Researcher: The target is the DNA repair protein RadC from Lactobacillus iners, possibly just one domain of it, and the site is mostly helical. The binder is a 72-residue minibinder.

Target: MENTNQYLLSNDEEIINTFIKGLQEINITTFEQLRLECKARNITTFTDFFEYTRSHEAPETLSLGAELLLNRVKAIKREKMESFCSSSQIGYYLSNVLSGCYQEHLMAVYVDVKNKIIAEKVIFKGTLNQAIIHPRDIFRWAIIYNAAGFFLAHNHPSEDLTPSEQDIQVTKKISSVSECMGIRFLDHFIVNTGNYLSFKEMELL

Starting binder: MSEEEAFRRLQLAAYVIAQYIARDDPEIAEILADEEKRRRYVELAARSFSPREQRFLLILYPLFEEEIEAAQ

The predicted pose of the binder on its target:
């Protein structure tokens, strides 16, 4: 029996690798082979695909990969809509939201008392500067959404995650106002394609 | 393929996967029944996939494009 405990600690790479390993166990190593195998089995929908991968005819490894992906989609509800779990999960989410943008976008993600995401708002487009970024642009929406707290995120078009001096100064400014307003400033993320930096993890917040 | 088109495809794929899950998960079924909750959930799901998961789903997309496009 495959060691399913290794998949309980799975990340996205392990989920996809499990699918690929399962496909290889039935001699599918290319897209054309996958397409032909689907056709031979009359698999024409995602429903058909998941029914096959979870059937007794599929290798256990492929069934596990399918189950992990389905649980990943289910967990998004539990982790993102109803409760917030970890900085890496949120940072990774924000990396996907902001990747590929031509210019810097500063986005605020507002949460309720249970840390469930209730709104996302692009606050500013352009290079972050504490003279241009005003706390009221962030806190106005926190009040409108009745938010208990928020995250900030911005991308660097250079793909360099290193915080600039202005990033640090804006963060300090917003943190000071957050404490005064009683609305939790949970973290600030800098993101690029596939990765993030958390101010909280770096002890800059 | 454009970034906008890729994101659209990921949203549709996420929706179809969620519909499959909803068959056996009343909580997900309830989310999908509400238009605003459904749209938010699908957007969050599509944005939460890793780059490797995105590539995998985009590779699968052409196999089942007719079903995915009809789900709109």

Modeller: All the structures and outcomes here are computed, and none has been checked by experiment. The site offers hydrophobic side chains such as Phe46, Phe49 and Val73, along with charged ones such as Asp12 and Arg72. Each trial mutates the best binder so far, called the template.

Researcher: How would you classify L60F?

Modeller: As affinity-reducing, by prediction. Leu60, in the binder's fourth helix, rests against the target's Phe46 and Phe49. Phenylalanine keeps both and reaches Leu34, but the binder's Ile59 loses the target's Phe31. The larger ring may disturb nearby packing in this template, which stays unchanged.

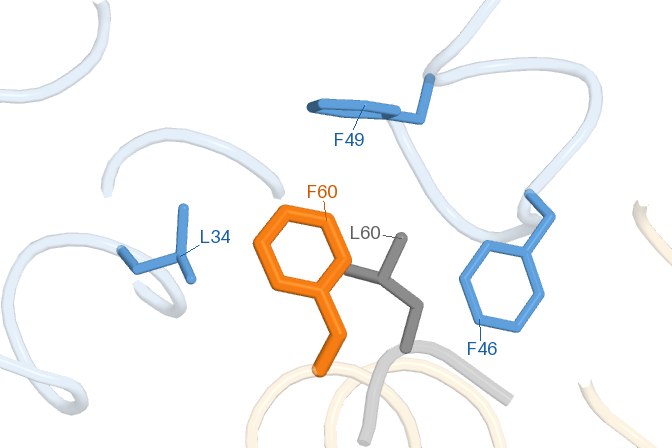
L60F near the target's Leu34, Phe46 and Phe49, with the old side chain gray, the new one orange and target residues blue. The close-ups each come from a single predicted structure, whose polar contacts are dashed; the description keeps to bonds found in a majority of the models.

Researcher: Is L44P/F64Y expected to increase affinity?

Modeller: No, a large decrease is expected. The binder's Leu44, in the third helix, only grazes the target, while its loop residue Phe64 nestles against the target's stretch from Ile43 to Phe46, plus Phe49. The variant has no reliable pose. Proline could disrupt the helix, and tyrosine's hydroxyl could suit the pocket poorly, but the effects cannot be separated.

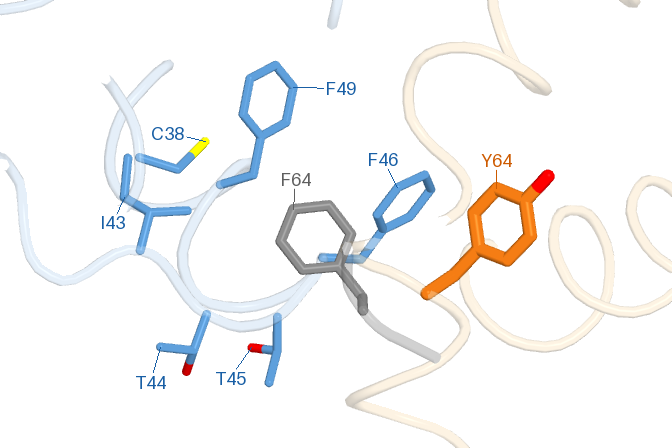
F64Y with the target's Cys38, Ile43, Thr44, Thr45, Phe46 and Phe49.

Researcher: What does F64H do to binding?

Modeller: Reduced binding is predicted. Of the target residues around Phe64, histidine retains only Phe46. The binder shifts, and its Leu63 leaves the target's Phe31 and Leu34. A smaller, more polar ring apparently fills this pocket less well.

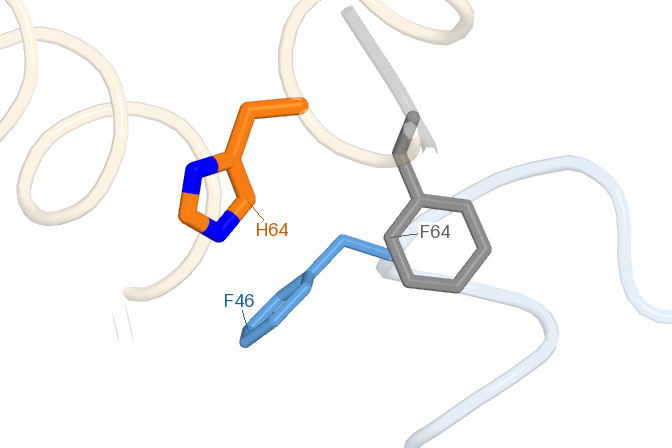
F64H beside the target's Phe46, with the old binder laid onto the new pose.

Researcher: Does R47E hurt binding?

Modeller: Yes, it is predicted to hurt. Neither arginine nor glutamate at this third-helix position keeps steady contact with the target. Elsewhere, the binder's Leu63 and Ile68 lose the target's Phe31 and Phe46 respectively, while its Phe56 gains Leu23. The charge reversal may act indirectly, but the contacts don't show how.

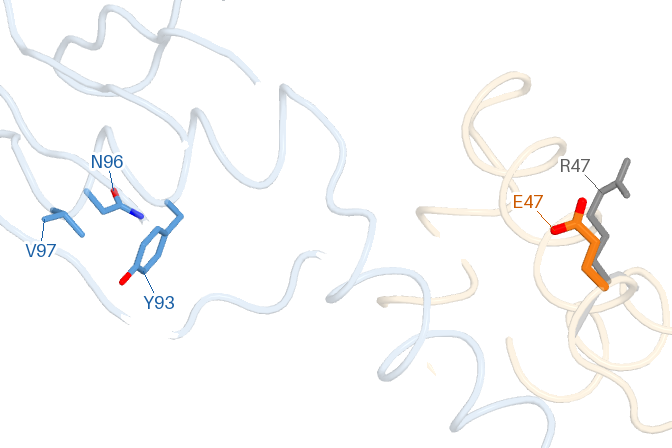
R47E with the target's Tyr93, Asn96 and Val97.

Researcher: Which class does A14V fall into?

Modeller: Affinity-enhancing, in the predictions, so it becomes the template. Neither alanine nor valine at this first-helix position touches the target steadily, yet the pose moves. The binder's Ile17 gains the target's Phe46, and its Phe49 gains Leu69 and Arg72, though some packing by binder Ser48 and Glu53 is lost. The added bulk perhaps adjusts how the binder's helices sit together.

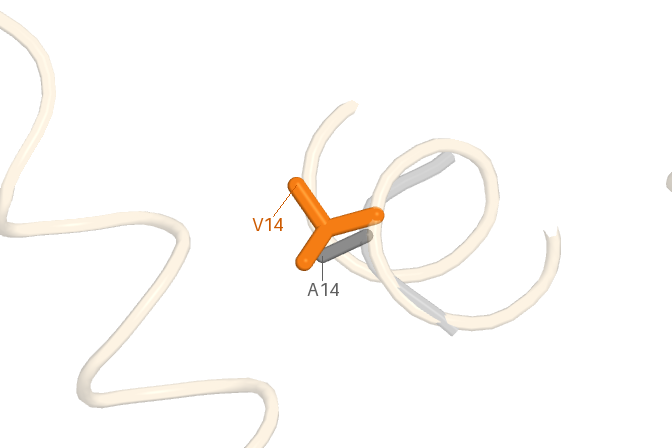
A14V, with the old binder laid onto the new pose and no target residue close enough to draw.

Researcher: Should E53K/F56W raise affinity?

Modeller: No, a steep fall is expected, and no dependable pose emerges. In the binder's fourth helix, Glu53 forms a salt bridge with the target's Arg72, despite lying near Asp12, and Phe56 leans on the target's Ile16 and Phe19. Lysine would face a like charge in Arg72, and tryptophan may be too bulky. Either or both could be responsible.

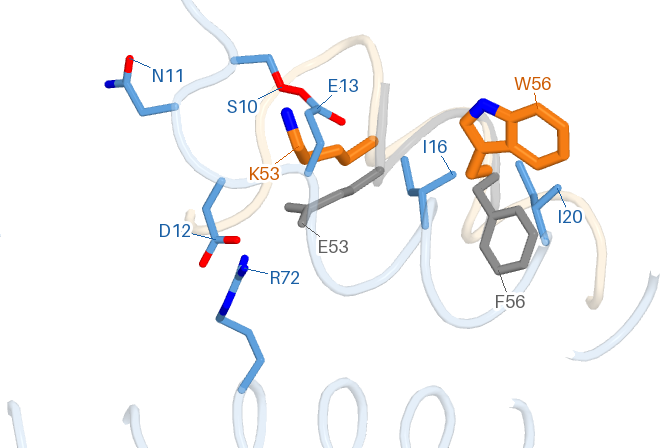
E53K/F56W laid onto the earlier design's pose, near target residues including Asp12, Ile16 and Arg72.

Researcher: Sum up the consequence of I31E/R52Y.

Modeller: Greatly reduced binding is predicted. In the binder's second helix, Ile31 just brushes the target's Lys77, and glutamate lies against it without a salt bridge. In the fourth, Tyr52 touches the target's Asp12, Glu13 and Ile16, but cannot replace arginine's salt bridge to Glu13. The pose shifts, and binder Phe49 loses target Leu69. The missing charge pair is a plausible cause, though neither mutation is tried alone.

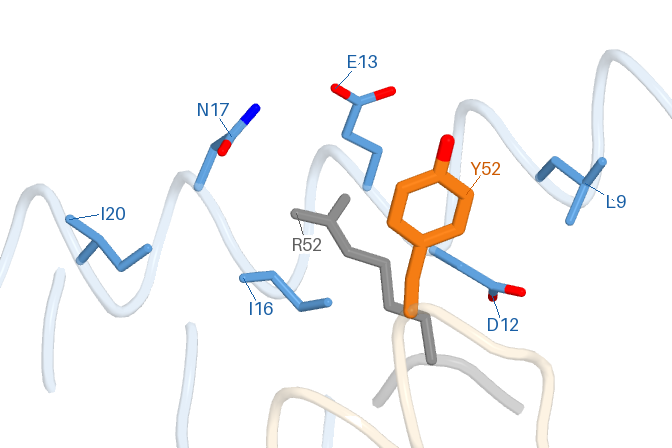
R52Y among target residues including Asp12, Glu13 and Ile16.

Researcher: Is V16L harmful to binding?

Modeller: No, predicted binding is essentially unchanged. Valine and leucine at this first-helix position both meet the target's Phe46, and the binder's Pro62 picks up the target's Phe31. Either aliphatic side chain seems adequate here. The template still carries only A14V.

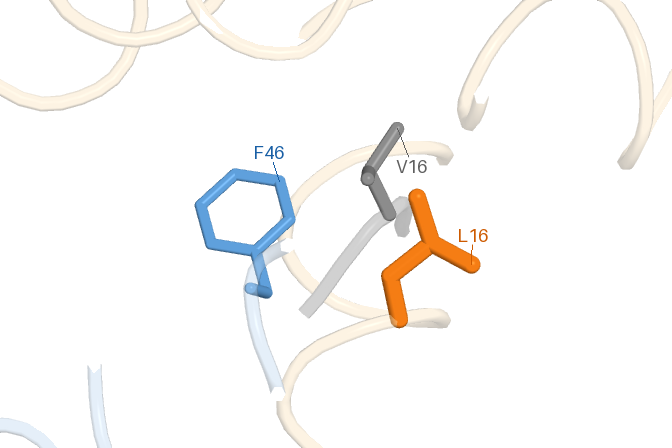
V16L next to the target's Phe46.

Researcher: How does P62E classify?

Modeller: As neutral for predicted affinity, so it is not kept. Pro62, in the binder's fourth helix, skims the target's Phe31. Glutamate makes fuller contact with that ring, and binder Ala45 gains target Ile76. A charged side chain probably earns little from an aromatic neighbour.

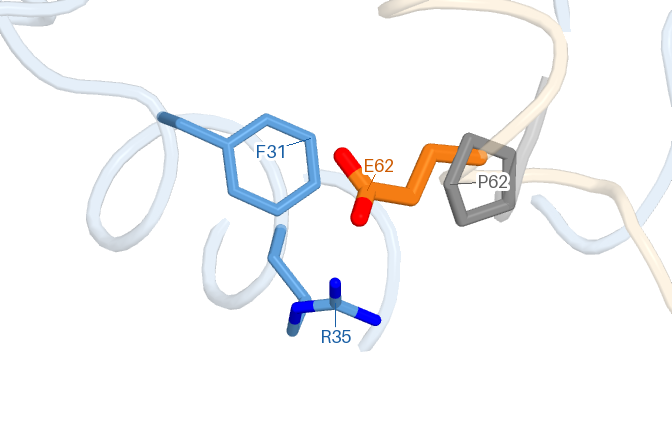
P62E near the target's Phe31 and Arg35, with the old binder laid onto the new pose.

Researcher: Would you expect higher affinity from Y20Q/E36Q?

Modeller: No, little change is expected, and the template stays. Tyr20, in the binder's first helix, covers the target's Thr47, Phe50 and Leu70 and hydrogen-bonds to Glu51 and Arg54. Glutamine gives up those bonds and lies against Phe46 and Phe50. Binder position 36 has no steady contact before or after. As the pose shifts, binder Arg23 hydrogen-bonds to target Thr47, and binder Ile17 trades Phe50 for Leu69 and Leu70, which may compensate.

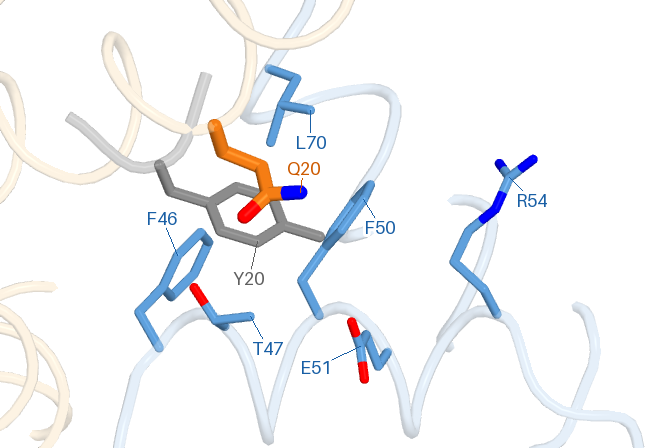
Y20Q with the target's Phe46, Thr47, Phe50, Glu51, Arg54 and Leu70.

Researcher: What is the consequence of V16L/L60F?

Modeller: Enhanced binding is predicted, and both mutations join A14V in the template. Binder Leu16 keeps the target's Phe46. Binder Leu60 only grazes target Leu34 in the A14V pose, whereas Phe60 sits against Phe46 and Phe49. Salt bridges also appear from binder Asp25 and Glu27 to target Lys74 and Arg78, respectively.

Researcher: Why does that differ from the single mutations?

Modeller: The ring may restore packing that leucine lost when the pose moved. But L60F is never tried with A14V alone, so Leu16 may also be needed. The value of Phe60 appears to depend on its surroundings.

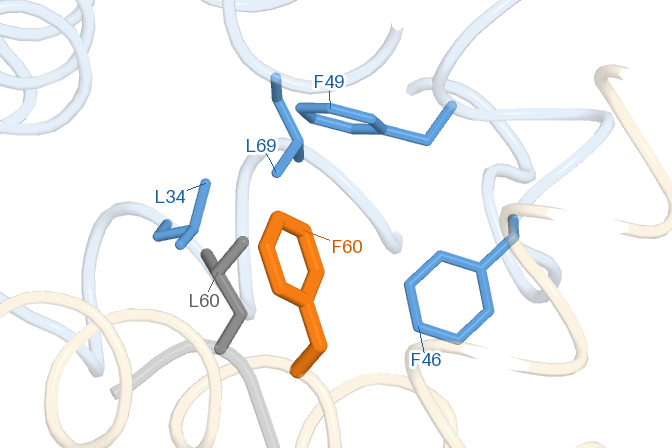
L60F with the target's Leu34, Phe46, Phe49 and Leu69.

Researcher: Does E36I weaken binding?

Modeller: No, it is computed to be about the same, and is not carried forward. Glu36, in the binder's third helix, lightly touches the target's Tyr92. Isoleucine reaches Tyr93 and Glu120 instead, while the salt bridge from binder Glu27 to target Arg78 disappears. Gain and loss may cancel.

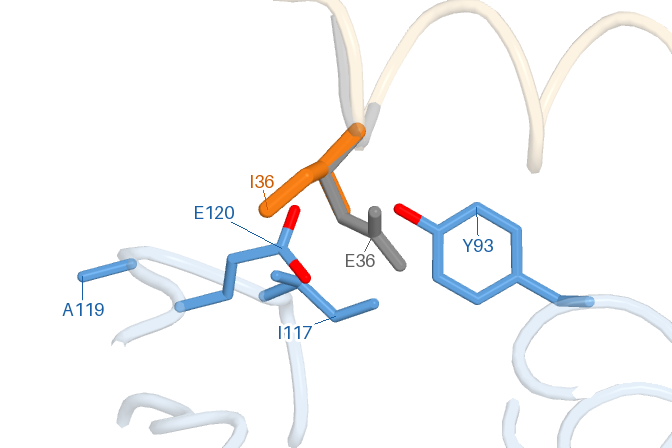
E36I near the target's Tyr93, Ile117, Ala119 and Glu120, with the old binder laid onto the new pose.

Researcher: How would you class A13D/F49V?

Modeller: As strongly affinity-reducing, by prediction. Binder position 13, in the first helix, hardly meets the target's Phe46 as either residue. The binder's loop residue Phe49 lies across the target's Leu69, Arg72 and Val73, and valine abandons them, making a backbone hydrogen bond to Asn96. The salt bridges to target Lys74 and Arg78 go too. Losing the ring is a likely cause, though aspartate near a hydrophobic surface could contribute.

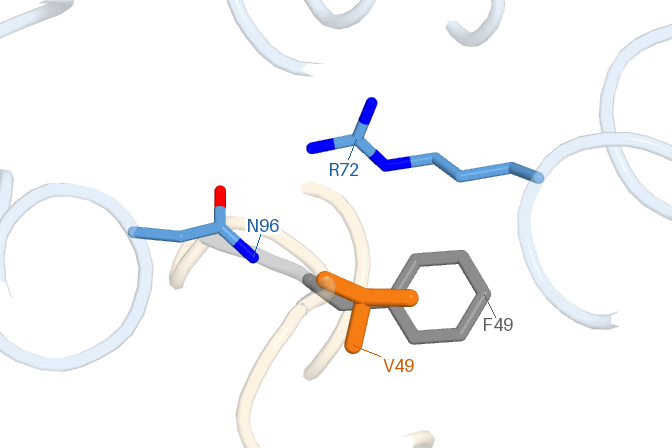
F49V with the target's Arg72 and Asn96, and the old binder laid onto the new pose.

Researcher: Is D25W/F64Q expected to improve affinity?

Modeller: No, a large drop is expected. In a binder loop, Trp25 exchanges aspartate's salt bridge to the target's Lys74 for contact with Lys74, Val97, Met107, Glu120 and Val122. Binder Gln64, like histidine before it, holds only target Phe46. The pose shifts, and binder Ile31 and Tyr41 leave target Met81. The new surface seems not to repay these losses, though the blame cannot be divided.

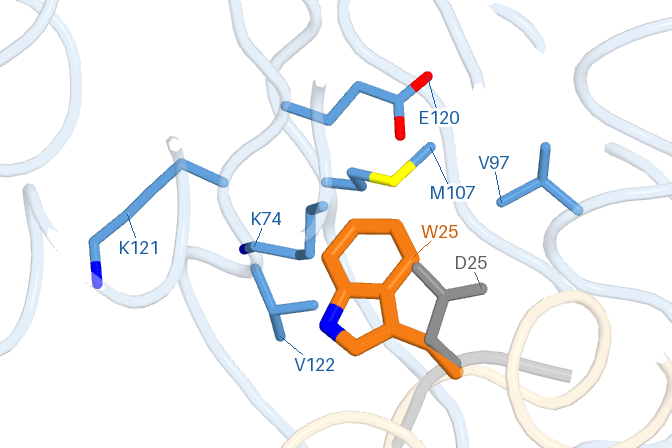
D25W near target residues including Lys74, Val97 and Met107, with the old binder laid onto the new pose.

Researcher: And the effect of F64L on binding?

Modeller: Sharply reduced binding is predicted. Leucine keeps the target's Thr44, Thr45 and Phe46 but misses Ile43 and Phe49, and new contacts from binder Arg52 and Phe56 do not make up for it. This single mutation suggests that hydrophobicity is not enough, and that the pocket suits phenylalanine's size and shape.

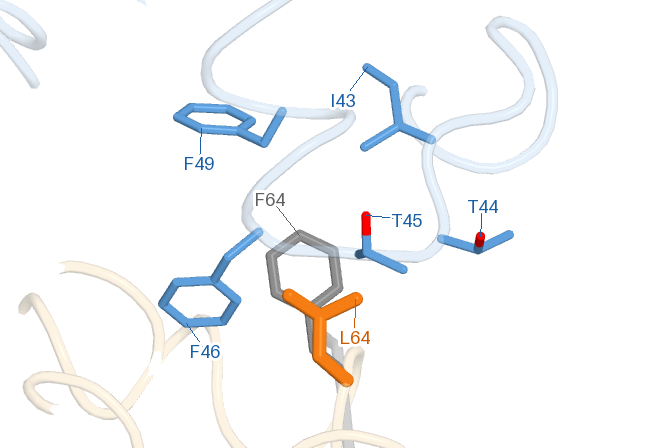
F64L with the target's Ile43, Thr44, Thr45, Phe46 and Phe49.

Researcher: Which design is best overall?

Modeller: The one carrying A14V/V16L/L60F. It is predicted to bind far better than the start, with a confidently modelled interface.

Final binder: MSEEEAFRRLQLAVYLIAQYIARDDPEIAEILADEEKRRRYVELAARSFSPREQRFLLIFYPLFEEEIEAAQ

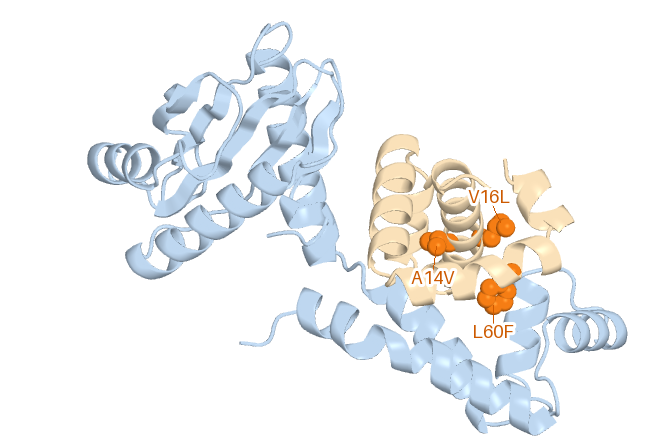
The final complex, with the target pale blue, the binder pale orange and side chains that differ from the start as orange spheres.

Researcher: What does this target want from a binder?

Modeller: The predictions favor hydrophobic cover for the target's Phe46 and Phe49. Binder Phe64 is the clearest requirement, since every variant replacing it fares worse. Aliphatic residues at binder positions 16 and 17 help cover Phe46, as does Phe60, which is favored alongside Val14 and Leu16.

The models also favor keeping binder Phe49 and Phe56 on their hydrophobic patches, and binder Asp25, Arg52 and Glu53 paired with target Lys74, Glu13 and Arg72, although that evidence comes from double mutations. Binder positions 20, 36 and 62 look more tolerant. The predictions argue against smaller or polar residues at 64, glutamate at 47, and probably proline within the third helix or trading salt bridges for bulk.